Scientist: A phenylalanine sits among the lysines and arginines of this site, on a PUB domain-containing protein from Emiliania huxleyi.

The target sequence is: MSRPTVEEAVEVLMMNEPKAFRIVTEVLFKIVRNIELHPHEPKYSQISTGSAAYTGKIACAKGGLRFLRAVGFEKREAAAGGAGCSSDAGDAPTLVLAAPDAEVLEAGKQALKAAVKEFGAKVEAARVAENKAAAFKLAELKRVSAQNNSKRDATAEAERRQIMEGMAADKAELERQRDPSNFC

The starting minibinder is: SELKAKIRGIKRAMKALGKYLDEHPGEDNIALYLVFFRLMLRMFEHEDTPEFDEAFEEEWGPFLDEIQ

The two are predicted to dock like this:
Amino acid sequence: MSRPTVEEAVEVLMMNEPKAFRIVTEVLFKIVRNIELHPHEPKYSQISTGSAAYTGKIACAKGGLRFLRAVGFEKREAAAGGAGCSSDAGDAPTLVLAAPDAEVLEAGKQALKAAVKEFGAKVEAARVAENKAAAFKLAELKRVSAQNNSKRDATAEAERRQIMEGMAADKAELERQRDPSNFC
Amino acid sequence: SELKAKIRGIKRAMKALGKYLDEHPGEDNIALYLVFFRLMLRMFEHEDTPEFDEAFEEEWGPFLDEIQ
Repeated sequence: MSRPTVEEAVEVLMMNEPKAFRIVTEVLFKIVRNIELHPHEPKYSQISTGSAAYTGKIACAKGGLRFLRAVGFEKREAAAGGAGCSSDAGDAPTLVLAAPDAEVLEAGKQALKAAVKEFGAKVEAARVAENKAAAFKLAELKRVSAQNNSKRDATAEAERRQIMEGMAADKAELERQRDPSNFC
Repeated sequence: SELKAKIRGIKRAMKALGKYLDEHPGEDNIALYLVFFRLMLRMFEHEDTPEFDEAFEEEWGPFLDEIQ
């Protein structure tokens, strides 16, 4: 299968970190919307893969190119470039949507909207789980700290008691020693 | 109109937040990304309105000219 489905592409988009997901989904949505708004202008159905914007926002994200292929973009080599750019290895192919399909574009647009909703819910759930784990860990640290303080306090009280008992025993022992002098 | 003002407000919030997120890549900004996604969903609620089309062209038209 050379052409992915929109559904498959979106599943891959969902694998991105939040930053990459934000950037790529916004750009992809606007590419689709541009075609919808300007269906007779070929420039909106063409994407230069050599641009820093493409590389930095679409190609670097998981599923960016896959989504474009899913909606029908196909790589057109700079093949006419044998005529224009010679053998410059820096020439990048153009992605072309030769026959825009309104139903596929709409499905892609709706899939992107659903992906944003689902990704937001996933990220929020992960954040809630992280906060719960942190709260549990903090509560555990507080419990251990309180336990250590109680042990330290009990030890200090036991030591004071032992000292006082020892002083009382020493005093009683001295009194017994005075008394043994009467046994004679 | 009230709708136009609402969409313009959402667009401005997304632009400001996006700029902040771009300028602070090393920070823990998960909460701000969640806000951004909520703003995107609010924009999507209006996708079939002239006000959305106008805001879309103003915000992203020049950028997409670079790749298209």

Colleague: That is the target's F29, which meets the binder's second and third helices. Every structure and binding effect here comes from computation, not experiment.

Scientist: The binder's E59, in helix 3, has no lasting contact with the target. Would the binder be predicted to bind better or worse after E59D?

Colleague: Neither, it should be similar. The shorter aspartate finds no partner either, so the starting design stays.

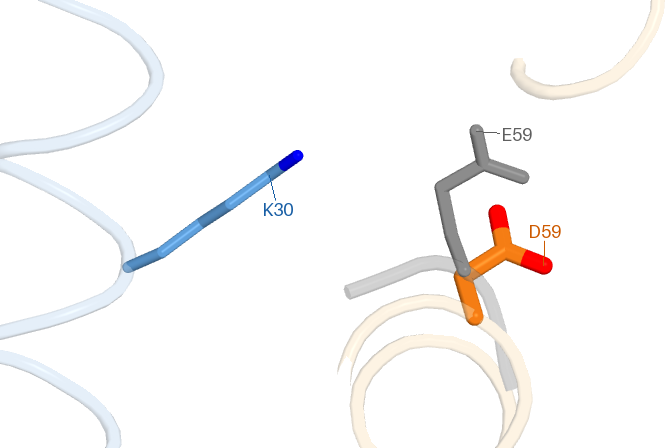
E59D is shown near target K30, with the old side chain gray, the new one orange and the target blue. In every panel, a dashed line is a polar contact in that particular model; the description keeps to bonds found in a majority of the models.

Scientist: In helix 2, F37 rests against target F21, R22, V116 and F119, while W60 in helix 3 lies along target K30. Tighter or looser binding after F37L with W60M?

Colleague: Looser, by prediction, so neither is kept. L37 loses R22 but holds the other partners, and M60 still meets K30. Removing both aromatic side chains may bury less surface, though this candidate cannot separate their effects.

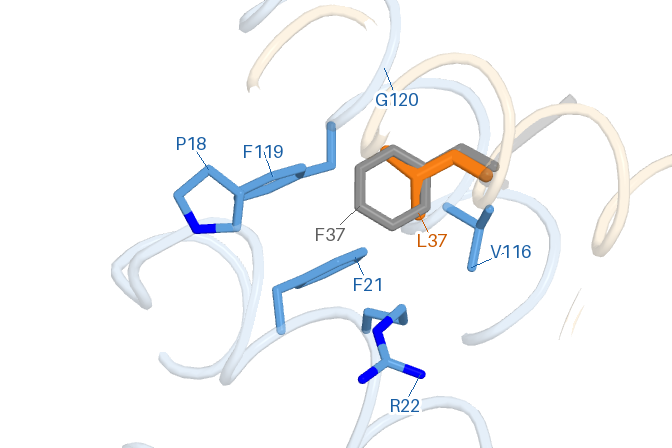
F37L is shown among target F21, R22, V116 and F119.

Scientist: F44 in helix 2 touches target F29, K113 and V116, and F56 in helix 3 touches target K30, R33, N34 and L37. Does F44L with F56R improve binding?

Colleague: No, a large predicted regression, and the binder cannot be placed reliably. An arginine beside K30 and R33 could be repelled, but the smaller leucine may contribute too.

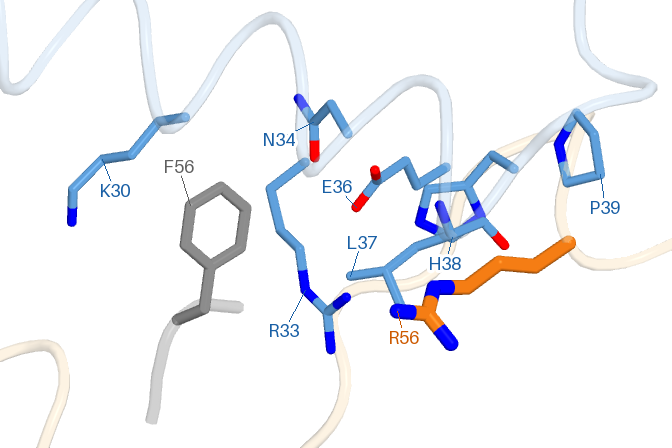
F56R is laid onto the earlier design's pose, near target K30, R33, N34 and L37.

Scientist: E47, ending helix 2, forms salt bridges with target K109 and K113 and a backbone hydrogen bond to target R33, though it lies near the target's acidic E106. Would binding be better or worse after E47R?

Colleague: Far worse, the prediction says. R47 has no stable partner, probably because reversing the charge turns attraction to those lysines into repulsion.

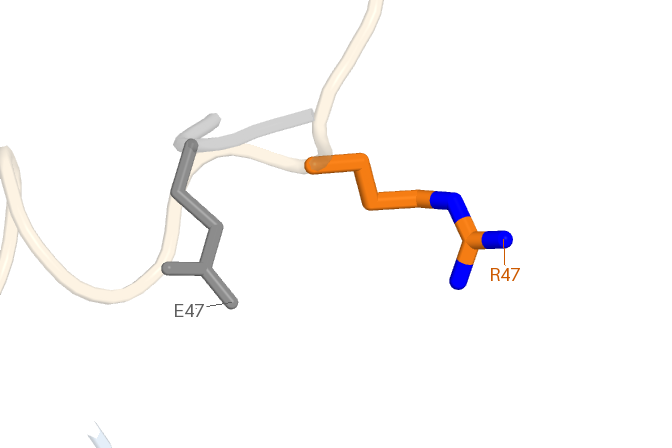
E47R is shown with the old binder laid onto the new pose and no target residue close enough to draw.

Scientist: F63 in helix 3 leans on target V27 and K57. Tighter or looser after F63Y?

Colleague: Neither, really, as modelled. Y63 only grazes target K30, while binder E66 gains a backbone hydrogen bond to target S51 and binder Q68 reaches target I31. Those gains may offset the lost packing.

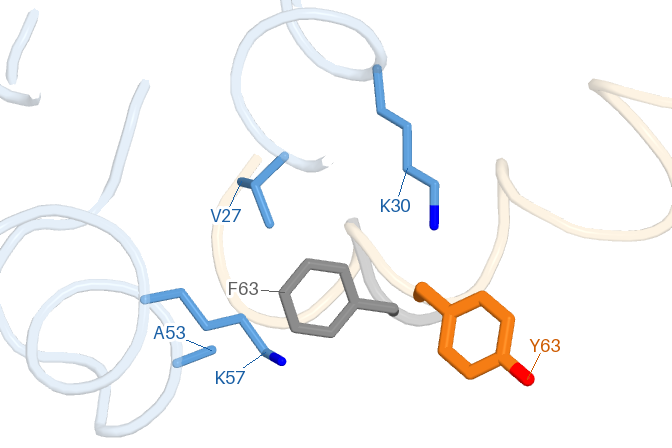
F63Y is shown with target V27, K30, A53 and K57.

Scientist: Back to binder F37, against target F21, R22, V116 and F119. Does F37L alone represent an improvement?

Colleague: No, predicted binding is neither better nor worse. Leucine keeps all those partners, so a ring seems dispensable here. That points to W60M, or the combination, for the earlier loss with that pair.

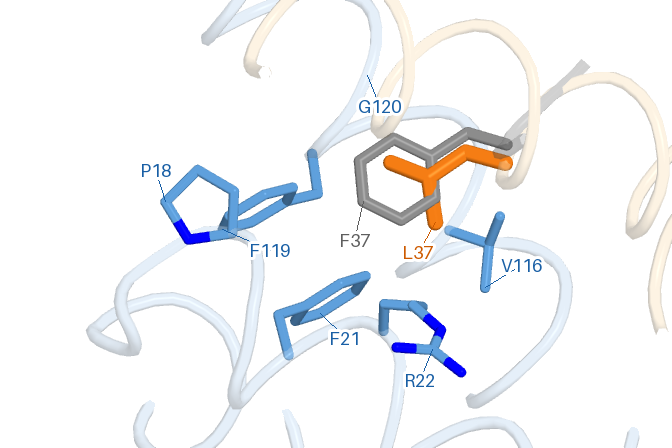
F37L is shown beside target P18, F21, R22, V116 and F119.

Scientist: A31 in helix 2 skims target R127, and E57 in helix 3 hydrogen-bonds to target H38. Would the binder do better or worse with A31Q and E57Q?

Colleague: Neither, it is expected to bind similarly. Q31 still only skims R127, and Q57 loses the hydrogen bond. Binder D28 gains a salt bridge to R127 as binder R38 loses one to target E124, so the changes may roughly cancel.

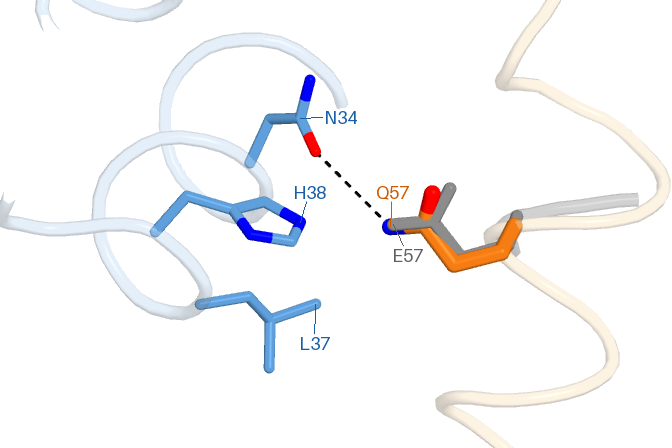
E57Q is shown with target N34, L37 and H38.

Scientist: E66 in helix 3 brushes target S51 and A53, and F37 occupies the patch around target F21 and F119. Tighter or looser after F37L with E66R?

Colleague: Much looser, by prediction, with no trustworthy placement of the binder. Since F37L alone is tolerated, suspicion falls on E66R, at least in this pairing. Added positive charge may suit this lysine-rich surface poorly.

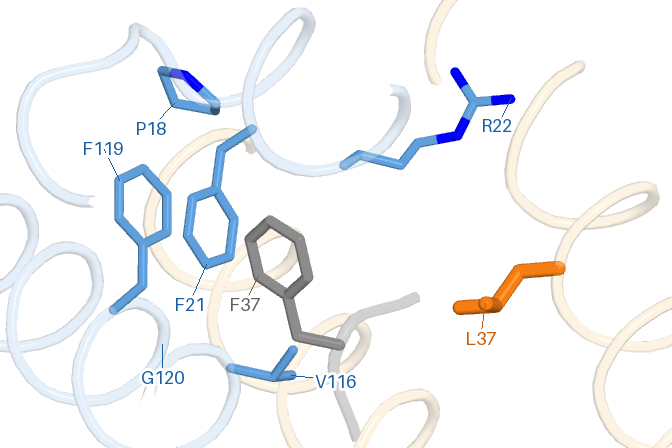
F37L is laid onto the earlier design's pose, among target F21, R22, V116 and F119.

Scientist: The binder's loop residue G26 has no regular partner, and W60 lies along target K30. Is G26D with W60F an improvement?

Colleague: No, computed binding is about level. D26 stays free and F60 still covers K30. Methionine reaches that lysine too, yet its candidate fares worse, so a flat ring may suit the lysine's hydrocarbon stem better. Neither replacement is tested alone, however.

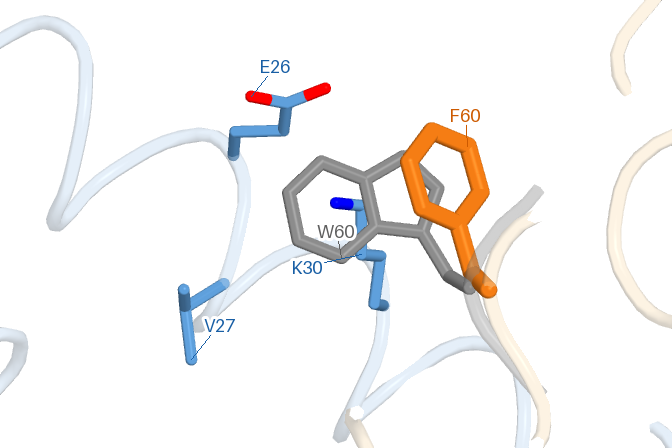
W60F is shown with target E26, V27 and K30.

Scientist: Binder F44 sits against target F29, K113 and V116. Tighter or looser after F44Q?

Colleague: Neither, in the prediction. Glutamine keeps F29 and K113 but loses V116, and contacts along helix 3 shuffle. The ring appears optional, which makes F56R the likelier culprit in its pairing with F44L. The starting sequence remains the best design so far.

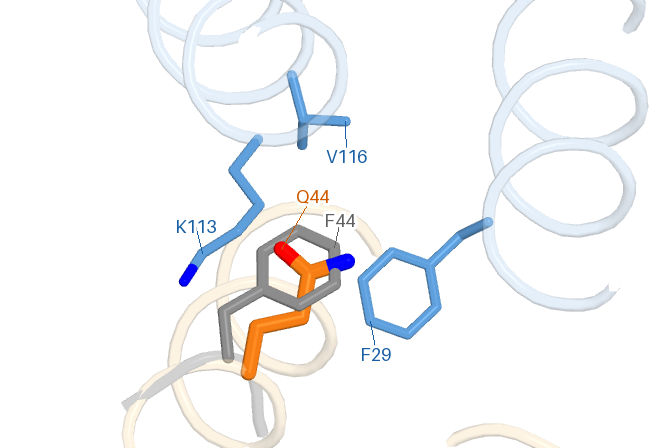
F44Q is shown against target F29, K113 and V116.

Scientist: Binder E47 pairs with target K109 and K113 near E106, while A55 in helix 3 makes no persistent contact. Does E47M with A55V improve binding?

Colleague: Yes, a predicted improvement, and both substitutions carry forward. M47 lies against both lysines without salt bridges, and V55 stays off the target. Methionine may cover their stems while escaping both E106's repulsion and the clash of charges arginine would bring. Still, binder D48 now approaches E106, binder D65 and Q68 lose polar contacts, and A55V could contribute indirectly.

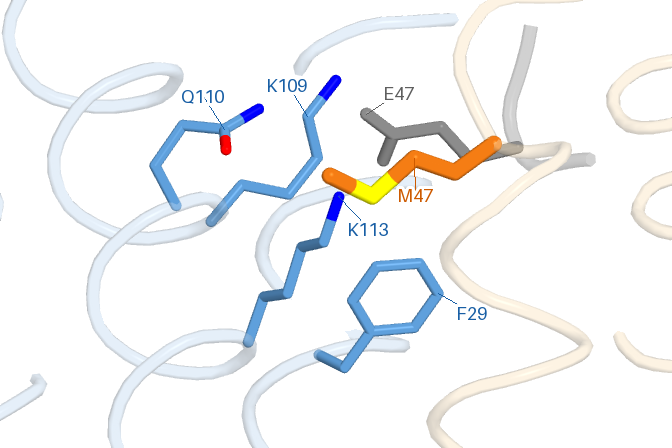
E47M is shown with target F29, K109, Q110 and K113.

Scientist: In that design, L64 in helix 3 touches target N34. Would the binder bind better or worse after L64H?

Colleague: Better, as computed, making this the best design so far. H64 nestles against target K43 and Y44 and hydrogen-bonds to the K43 backbone. That bond, impossible for a leucine side chain, may explain the gain. Elsewhere, binder M40 reaches target T25, binder M43 reaches target F29, and binder W60 hydrogen-bonds to target E26.

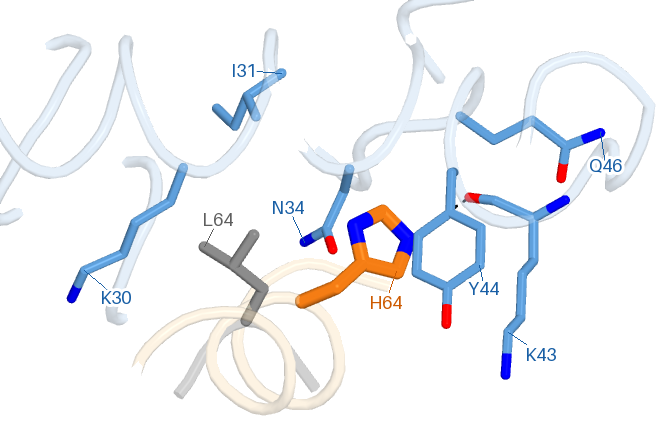
L64H is shown with target N34, K43, Y44 and Q46.

Scientist: Binder F37 still meets target F21, R22, V116 and F119, and binder E57 touches target L37 and bonds to H38. Tighter or looser after F37V with E57A?

Colleague: Neither, really, by prediction, so the pair is not kept. V37 reaches only target G120, and A57 loses contact. Binder Y33 now meets target F119 and binder L21 meets target R22, so neighbors may compensate for the smaller side chain.

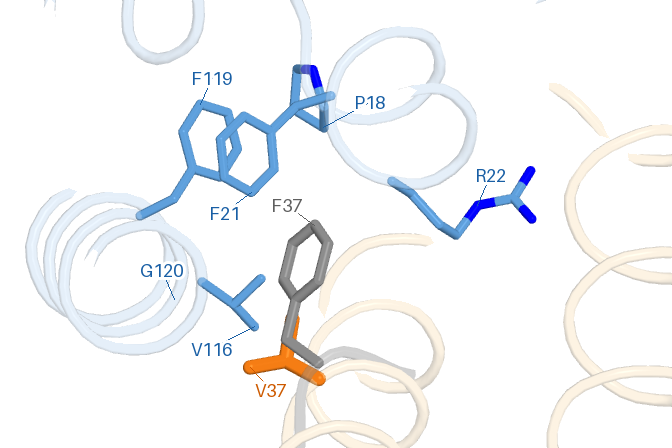
F37V is shown among target F21, R22, V116, F119 and G120.

Scientist: P25, in a binder loop, grazes target K19, and E66 now forms a salt bridge with target K57. Does P25G with E66R represent an improvement?

Colleague: No, a predicted regression. G25 still grazes K19, but R66 puts positive charge beside K57, and binder W60 and G61 lose hydrogen bonds to the target. Repulsion would fit both candidates carrying E66R, although glycine could also loosen the loop.

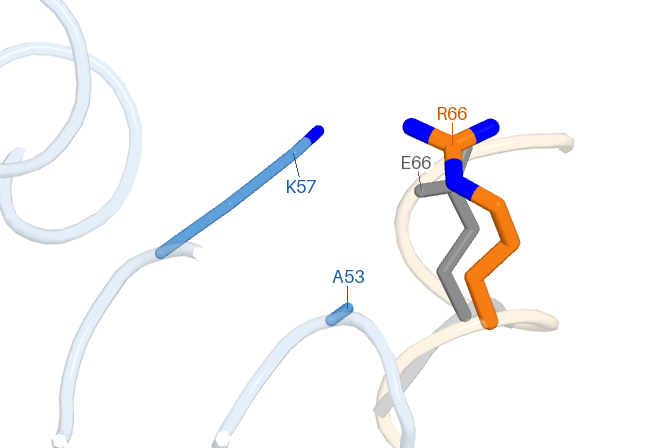
E66R is shown with target A53 and K57.

Scientist: Binder F56 is surrounded by target F29, K30, R33, N34 and L37. Would binding be better or worse after F56Y?

Colleague: Far worse, as modelled. Y56 retains only K30, and binder M47, W60 and G61 lose contacts too. The pocket probably has no room or partner for the added hydroxyl. The F56R result also fits a snug site that favors a nonpolar ring.

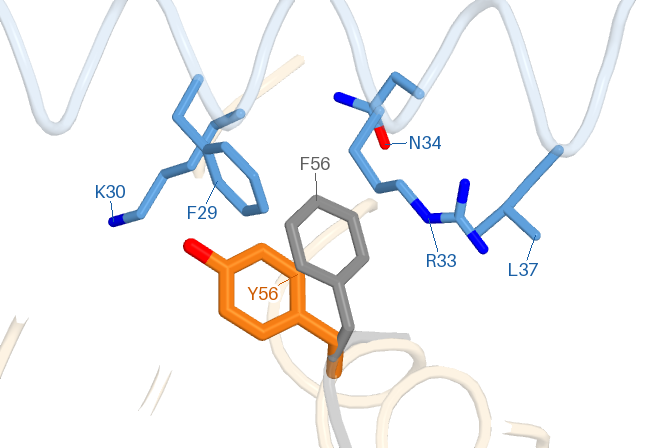
F56Y is shown among target F29, K30, R33, N34 and L37.

Scientist: L41 in helix 2 contacts target V116 and K117. I67 in helix 3 contacts target I31, I47 and A53, with a hydrogen bond between its backbone and that of target S48. Tighter or looser after L41A with I67T?

Colleague: Looser, the prediction says. A41 hardly reaches V116, and T67 keeps I47 and the backbone bond but loses I31 and A53. Both give up hydrophobic contact, so either could be responsible.

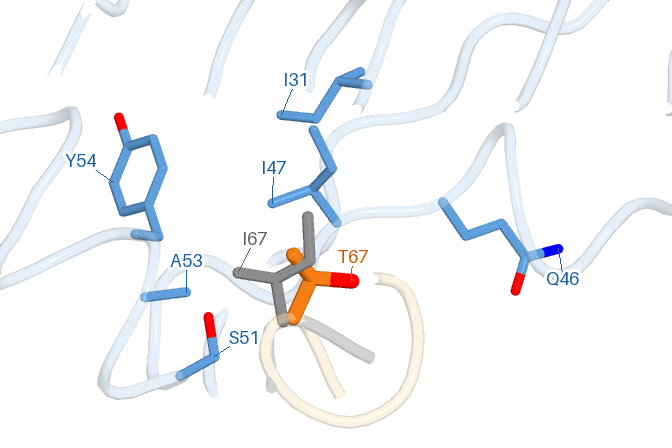
I67T is shown with target I31, I47, A53 and Y54.

Scientist: Binder E57 rests on target L37 and hydrogen-bonds to H38. Does E57R improve binding?

Colleague: No, it is predicted to be neither better nor worse. R57 keeps L37 without the hydrogen bond. Candidates with glutamine or alanine here also hold level, so that bond seems to matter little.

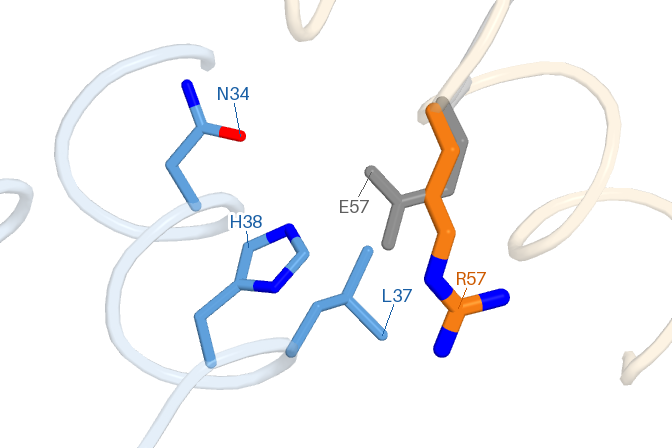
E57R is shown beside target N34, L37 and H38.

Scientist: In helix 2, A31 skims target R127 and R38 forms a salt bridge with target E124. Would the binder do better or worse after A31L with R38H?

Colleague: Neither, expected binding is similar, and the pair is left behind. L31 settles against R127, while the binder's H38 loses touch with the target. New packing may balance the lost bridge, or neither may matter much.

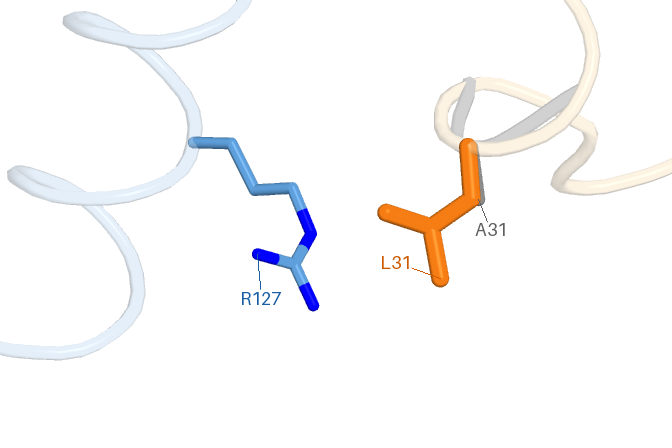
A31L is shown with target R127.

Scientist: Which design comes out best overall?

Colleague: The one carrying E47M, A55V and L64H, predicted to bind far better than the start, with a confidently modelled interface.

Its sequence is: SELKAKIRGIKRAMKALGKYLDEHPGEDNIALYLVFFRLMLRMFEHMDTPEFDEVFEEEWGPFHDEIQ

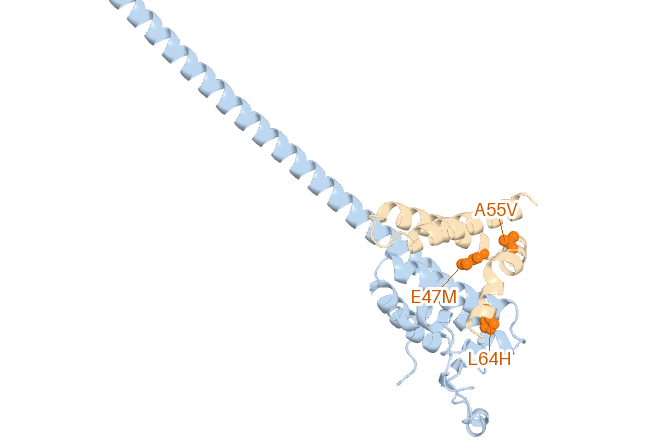
The whole final complex is shown with the target pale blue, the binder pale orange and side chains that differ from the start as orange spheres.

Scientist: So what does this target want from a binder?

Colleague: The predictions favor helices that lay nonpolar side chains over the target's hydrophobic patches and the stems of its basic residues. On the binder, the clearest preference is phenylalanine at 56, beside target F29. They also favor histidine at 64, which can both pack and hydrogen-bond, and methionine at 47, seen only together with valine at 55. Paired substitutions suggest keeping an aromatic ring at 60 and substantial hydrophobic side chains at 41 and 67.

There is more freedom at binder position 37, which accepts smaller hydrophobic residues, at 44, which accepts glutamine, and at 57, which accepts even a charge reversal. The predictions argue against tyrosine at 56 and arginine at 47, and probably against arginine at 56 or 66, where it would also face the target's own positive charges.